The target is a YhcH/YjgK/YiaL family protein from Eubacteriales: MVYDRIEALEKYIPLNPHIRQVIDYLNAHTTEELLALPVGRHEIDGDRCVIMRQSFDAMPVDDKGYELHRTYTDLQIVLKGIESCYVESVEDPGIYPGYKAEGDICMYFPKPDGKITLYPGVFALLQPTDGHMPQRQHNGEPCHVEKLCIKLMNDQA

The starting design is a 66-residue minibinder: GLDRSEMAGMSVDRTRRYLENLIPYASYMAKHGAKSEAERRDYEEMKREAEELLVKKDAEYAAENA

Predicted structure:
Amino acid sequence: MVYDRIEALEKYIPLNPHIRQVIDYLNAHTTEELLALPVGRHEIDGDRCVIMRQSFDAMPVDDKGYELHRTYTDLQIVLKGIESCYVESVEDPGIYPGYKAEGDICMYFPKPDGKITLYPGVFALLQPTDGHMPQRQHNGEPCHVEKLCIKLMNDQA
Amino acid sequence: GLDRSEMAGMSVDRTRRYLENLIPYASYMAKHGAKSEAERRDYEEMKREAEELLVKKDAEYAAENA
């Protein structure tokens, strides 16, 4: 899992080459233009690099499991607002059942309580071994969030 | 119901850990994920079958490590 400033994205291109495409896309658009994207799917490079534009109210922790993905790495960027994202690095993602290929997702129920804070100017890179529960209230306070959840296809032929 | 093909080729210990994660997943899906009564009952059946198999796998694990 990577948690760093947006300006540092170039340093992580070796982890997934689609990060270059994200950098180029972000450099080509103002924040105002990114906020104007309709909620839903926007393709940077077909299915290989996809923006999922999200708009939501952050929710309490108490009713959701952690997510794991297999096909995609997540690059999560908050455009407006603040959220907590609970995270756990798992050694063996293959022991978590219920994977649904349609959404590239399975869920499991947490034991540890580690988290990061997502707000404008930072990003999280979440690989298939990074279990996460995003969209949670920061300090238990309601907040509306505008976000890019960018799906970077993993290079597994 | 329980699909055993997902565990094909797993060690006894890895199968035990998979089943330990399947049980709370099936409980969650029965309560929150199912779209019909039939689907809810299928998740409840999956849970019960996973619990039964886990008992058997715990016995196998104990025998392997005796």

The site lies mostly in target loops. G94, I95, Y96, P97, G98 and F109, along with M107 on a strand, offer a largely nonpolar surface, while D63, R70 and D92 supply charges. All structures and effects here are computed, and none comes from a measurement. Each mutant is made by swapping binder residues in the incumbent, the best design so far.

Problem: After N to P at position 21, P to A at position 24 and M to Q at position 29, how does the binder compare with the starting design?

Solution: It is predicted to bind worse. All three swaps lie in helix 1, and neither design has a reliable pose whose contacts could explain the loss. Proline lacks a backbone amide hydrogen and may disturb the helix at position 21, though it is not tested alone.

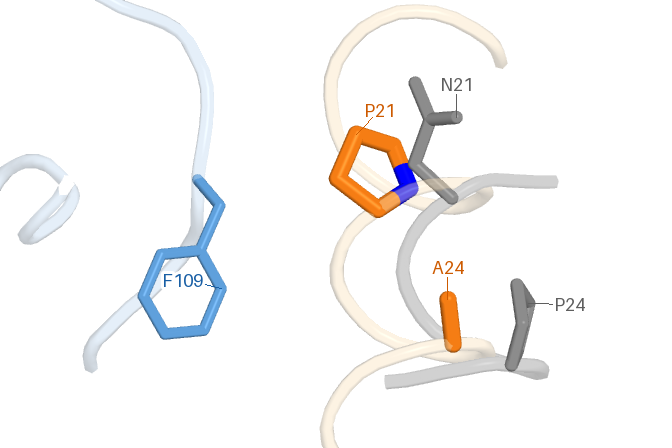
Binder swaps N to P at position 21 and P to A at position 24 are overlaid near target F109, with old side chains gray, new ones orange and the target blue. Dashes in these pictures mark polar contacts in a single prediction; some don't hold up in repeat predictions, and the text doesn't count them.

Problem: Do R to H at position 14 and Y to I at position 28 sacrifice binding strength?

Solution: Yes, predicted strength falls. Helix 1 gives up a long cationic side chain and trades a phenol ring for a branched hydrocarbon. Placement on the target is uncertain before and after, so neither swap can be tied to a lost contact.

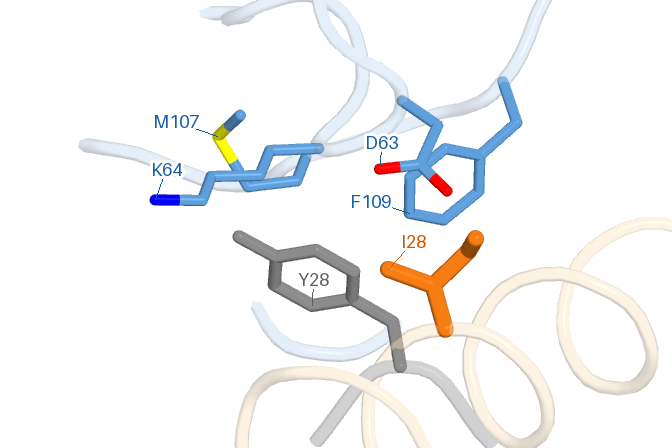
Y to I at position 28 appears with target D63, K64, M107 and F109.

Problem: Do Y to T at position 18, L to Y at position 22 and P to W at position 24 make the binder less effective?

Solution: Yes, it is modelled as less effective. The swaps redistribute aromatic bulk along helix 1 without producing a dependable binding mode, leaving the cause unclear.

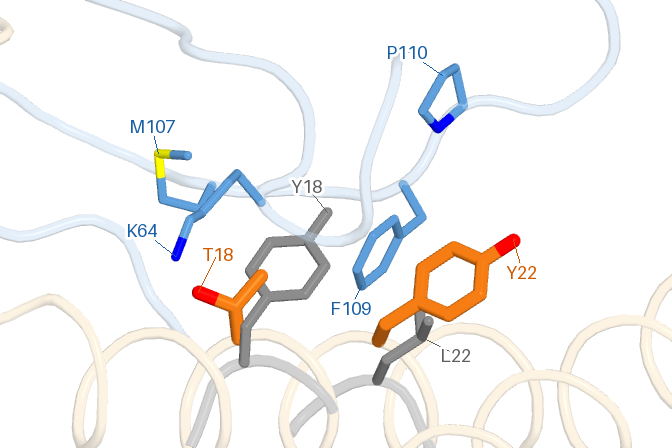
Y to T at position 18 and L to Y at position 22 are overlaid near target K64, M107, F109 and P110.

Problem: Would the binder bind better or worse after N to W at position 21 and M to E at position 29?

Solution: Worse, by prediction. In helix 1, a small amide becomes a large ring and a nonpolar chain becomes an acid. Neither design docks convincingly, so either swap could be responsible.

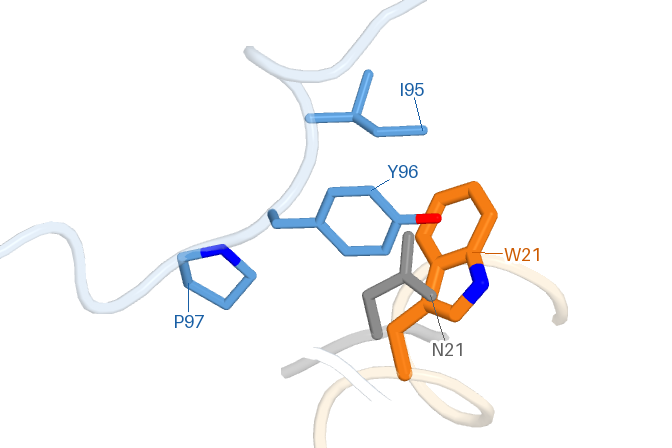
N to W at position 21 is shown with target I95, Y96 and P97.

Problem: Following L to E at position 22, P to A at position 24 and Y to E at position 25, how does the mutant compare with the incumbent?

Solution: Its computed binding is worse, and its pose remains unsettled. The glutamates replace helix 1 side chains that are much easier to bury, which may contribute.

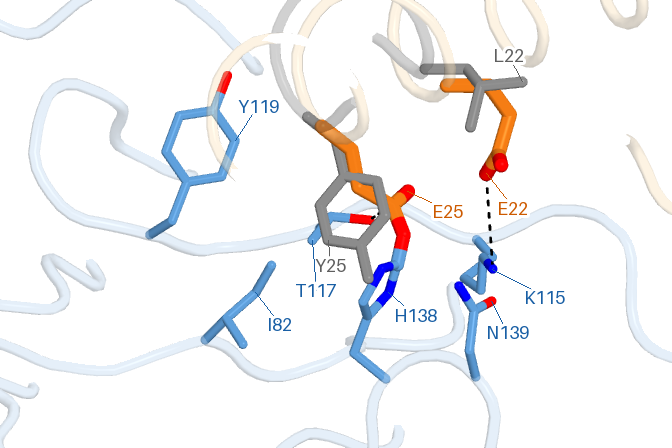
L to E at position 22 and Y to E at position 25 are overlaid near target I82, K115, T117, Y119, H138 and N139.

Problem: Do R to D at position 14, N to V at position 21 and L to M at position 22 cost binding strength?

Solution: Yes, expected strength drops. Helix 1 has a charge reversed, an amide removed and a branched chain made flexible, but there are no trustworthy contacts to show which matters.

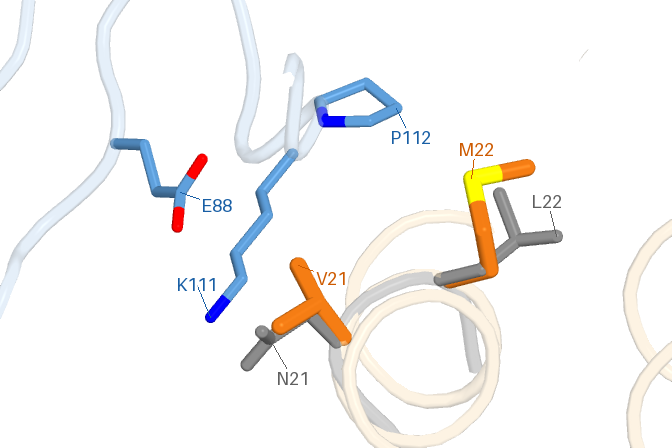
N to V at position 21 and L to M at position 22 are overlaid near target E88, K111 and P112.

Problem: Does H to R at position 32 render the binder less effective?

Solution: No, it is predicted to be about equally effective. A longer, more reliably positive side chain here in helix 1 is not enough to establish a pose. The starting design remains the incumbent.

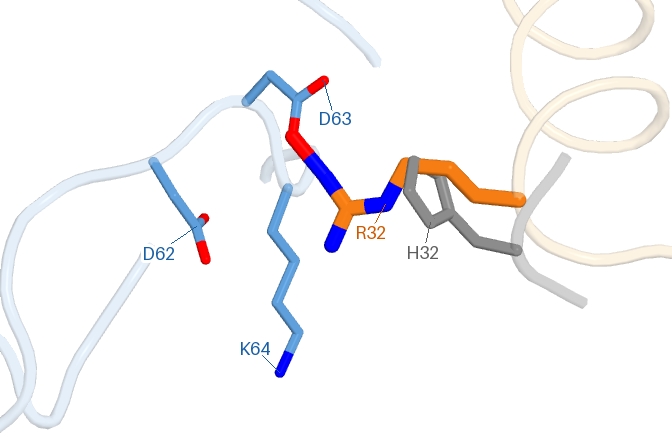
H to R at position 32 appears with target D62, D63 and K64.

Problem: Would binding be better or worse after N to D at position 21 and Y to K at position 25?

Solution: Worse, as modelled. Two neutral residues a turn apart in helix 1 become charged. With both designs uncertainly placed, contacts offer no explanation.

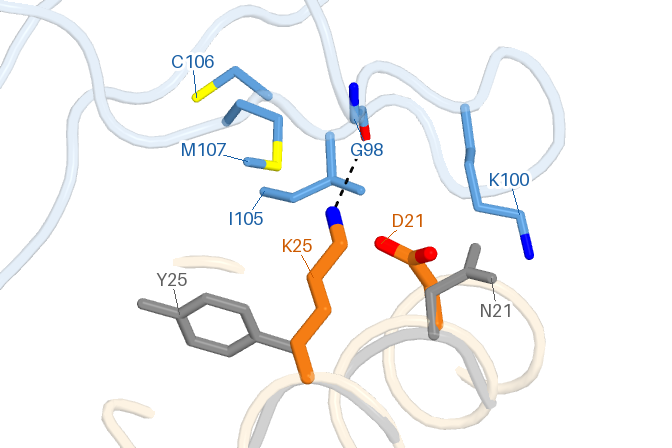
N to D at position 21 and Y to K at position 25 are overlaid near target G98, K100, I105, C106 and M107.

Problem: After M to F at position 10 and Y to H at position 28, how does the mutant compare with the incumbent?

Solution: It is predicted to bind far better and becomes the incumbent, carrying both swaps forward. A defined pose emerges where there was none. Binder H28, in helix 1, rests against target K64 and F109, while binder F10, in a loop, only grazes target G94. The compact, polar histidine ring plausibly suits a spot between charged and aromatic neighbors, but neither swap can be credited alone.

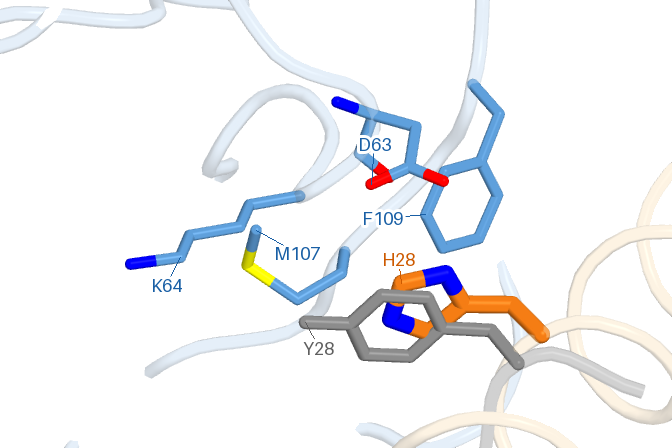
Y to H at position 28 is shown with target D63, K64, M107 and F109.

Problem: Do R to L at position 14, R to M at position 17 and H to F at position 28 sacrifice binding strength?

Solution: Yes, predicted strength falls sharply. In the incumbent, R14 forms a salt bridge with target D92, both arginines lean on target I95, and H28 meets target K64 and F109. The mutant has no reliable pose. Leucine cannot keep the salt bridge, a likely cost, though the other swaps may also hurt.

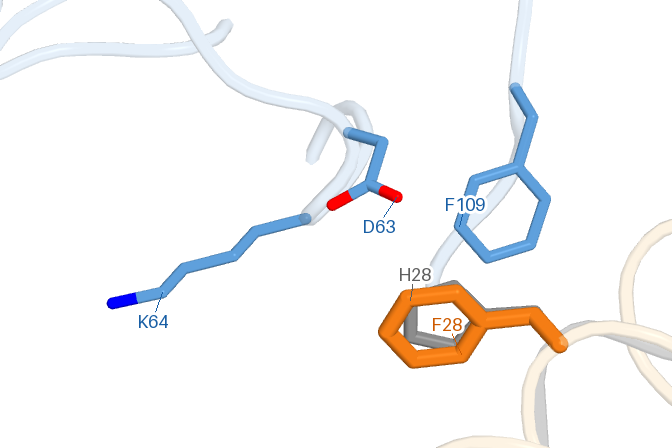
H to F at position 28 is overlaid near target D63, K64 and F109.

Problem: Do Y to W at position 25 and K to E at position 35 make the binder less effective?

Solution: Yes, far less effective by prediction. Binder W25 lies against target P97, G98 and F109, as the tyrosine does, and loop position 35 makes no lasting contact with either charge. These contacts do not explain the loss.

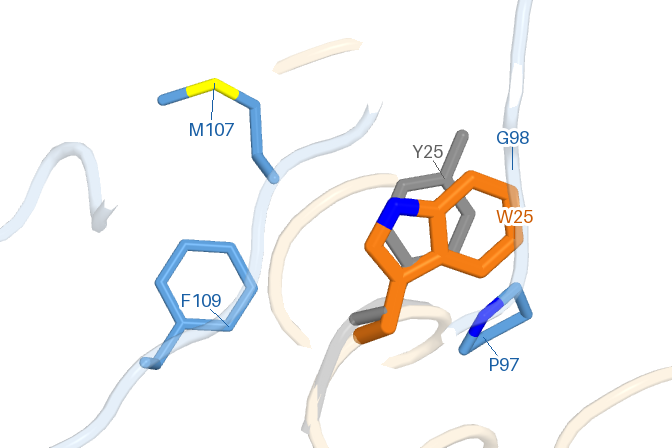
Y to W at position 25 appears with target P97, G98, M107 and F109.

Problem: Would the binder bind better or worse after Y to W at position 25 alone?

Solution: Far worse, as computed. The fit of binder Y25 against target P97, G98 and F109 gives way to an uncertain pose. Tryptophan is thus harmful by itself in this incumbent, perhaps because its larger ring shifts how the helix sits.

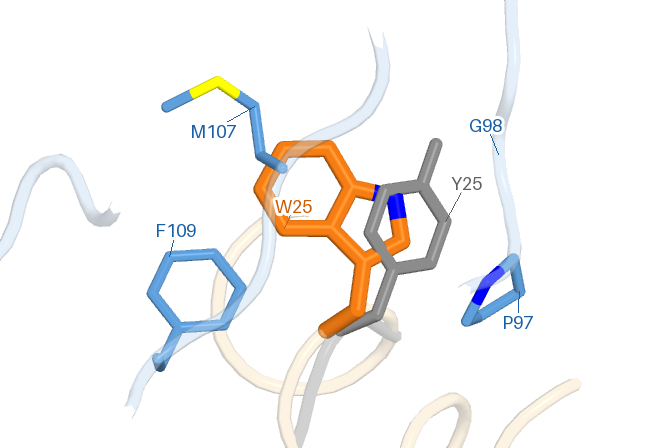
Y to W at position 25 is overlaid near target P97, G98, M107 and F109.

Problem: Following P to V at position 24, how does the mutant compare with the incumbent?

Solution: It is expected to bind far worse. Binder P24 only brushes target F109, yet with valine the pose becomes unreliable. So light a contact hardly explains this, and the proline may instead help shape helix 1.

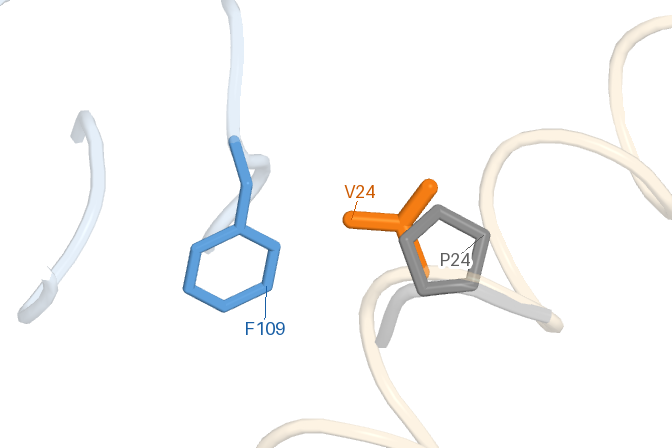
P to V at position 24 is overlaid near target F109.

Problem: Does Y to I at position 25 sacrifice binding strength?

Solution: Yes, much of the predicted strength is lost. Binder Y25 covers target P97, G98 and F109, whereas the mutant finds no clear placement. A flat ring probably suits this proline and glycine surface better than a shorter, branched chain.

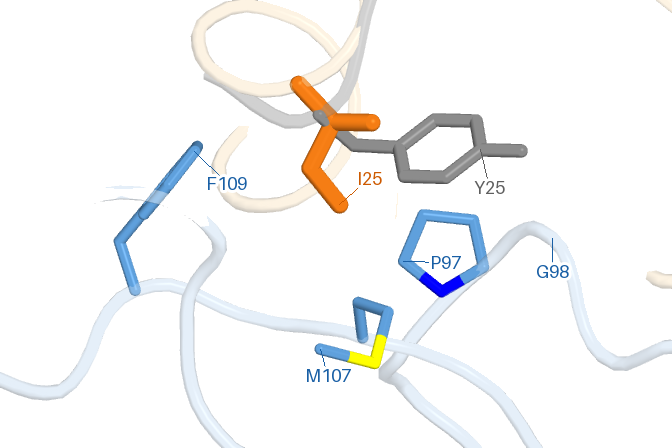
Y to I at position 25 is shown with target P97, G98, M107 and F109.

Problem: Do E to K at position 20, Y to W at position 25 and H to R at position 32 render the binder less effective?

Solution: No, it is predicted to be more effective, and all three swaps enter the new incumbent. Where binder H32 scarcely reaches target D63, R32 forms a salt bridge with it. Binder W25 keeps the contacts with target P97, G98 and F109, and position 20, also in helix 1, has no steady partner before or after. The bridge may help the helix accommodate tryptophan, but K20 could matter too, and the arginine swap alone made little difference in the starting design.

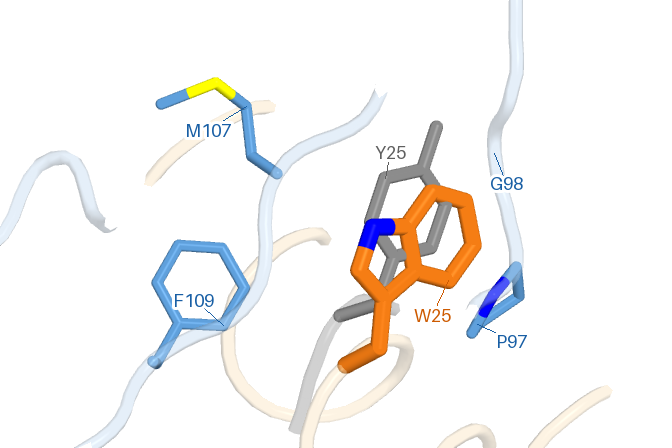
Y to W at position 25 is drawn with target P97, G98, M107 and F109.

Problem: Would binding be better or worse after R to N at position 14, Y to L at position 18 and R to G at position 32?

Solution: Far worse, as modelled. The swaps remove the charges that pair with target D92 and D63, along with a ring resting on target I95 and P97, and no dependable pose remains. Glycine may also loosen the helix. The share of each swap is unknown.

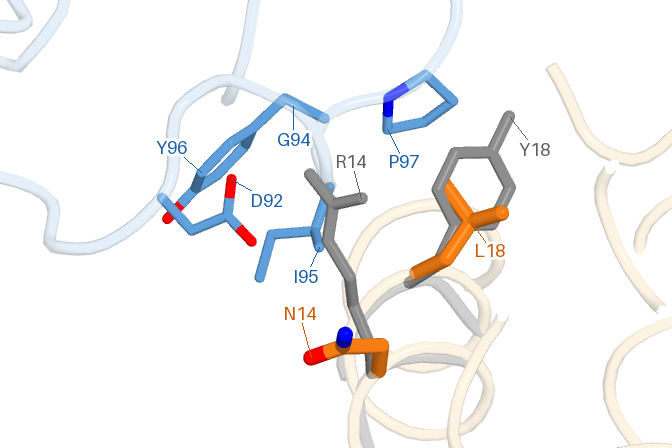
R to N at position 14 and Y to L at position 18 are overlaid near target D92, G94, I95, Y96 and P97.

Problem: After M to Q at position 46, how does the mutant compare with the incumbent?

Solution: It is predicted to bind better and becomes the incumbent. Position 46 lies in helix 2, with no steady target contact as either residue. Elsewhere, binder E6 gains a salt bridge with target R70, and binder M29 settles against target F109. The effect seems indirect, perhaps a small adjustment between the helices.

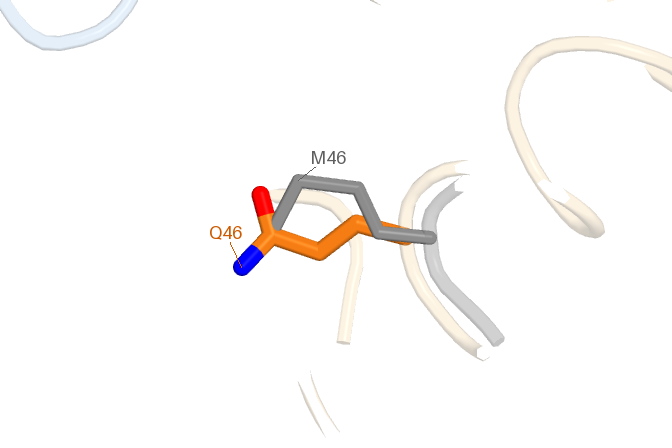
M to Q at position 46 is shown with no target residue close enough to draw.

This mutant is the overall best, with a confidently modelled interface and far better predicted binding than the start. It carries F10, K20, W25, H28, R32 and Q46: GLDRSEMAGFSVDRTRRYLKNLIPWASHMAKRGAKSEAERRDYEEQKREAEELLVKKDAEYAAENA

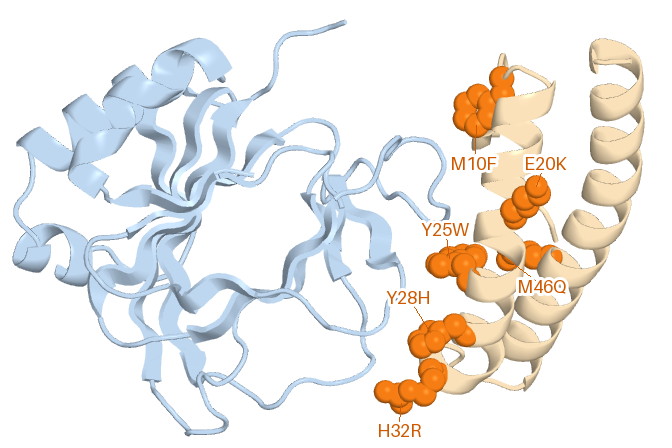
The final complex shows the target in pale blue and the binder in pale orange, with side chains that differ from the start as orange spheres.

The predictions favor a binder helix with a largely nonpolar middle laid along the target's loops. Binder Y18 covers target I95 and P97, binder L22 meets target P97, and binder M29 meets target F109. An aromatic ring at binder position 25 spans target P97, G98 and F109. Compact polar side chains suit the backbone nearby: binder N21 hydrogen-bonds to the backbone of target I95 while touching Y96, and binder H28 does so with target D63 while touching F109.

Around that middle, the predictions favor complementary charges, with binder R14, R32 and E6 facing target D92, D63 and R70, respectively. They disfavor valine for binder P24, isoleucine at position 25, and combinations that strip away the arginines or put charges at positions 21, 22, 25 or 29. Tryptophan at position 25 is favored only in the company of K20 and R32; without them, tyrosine is the better predicted choice.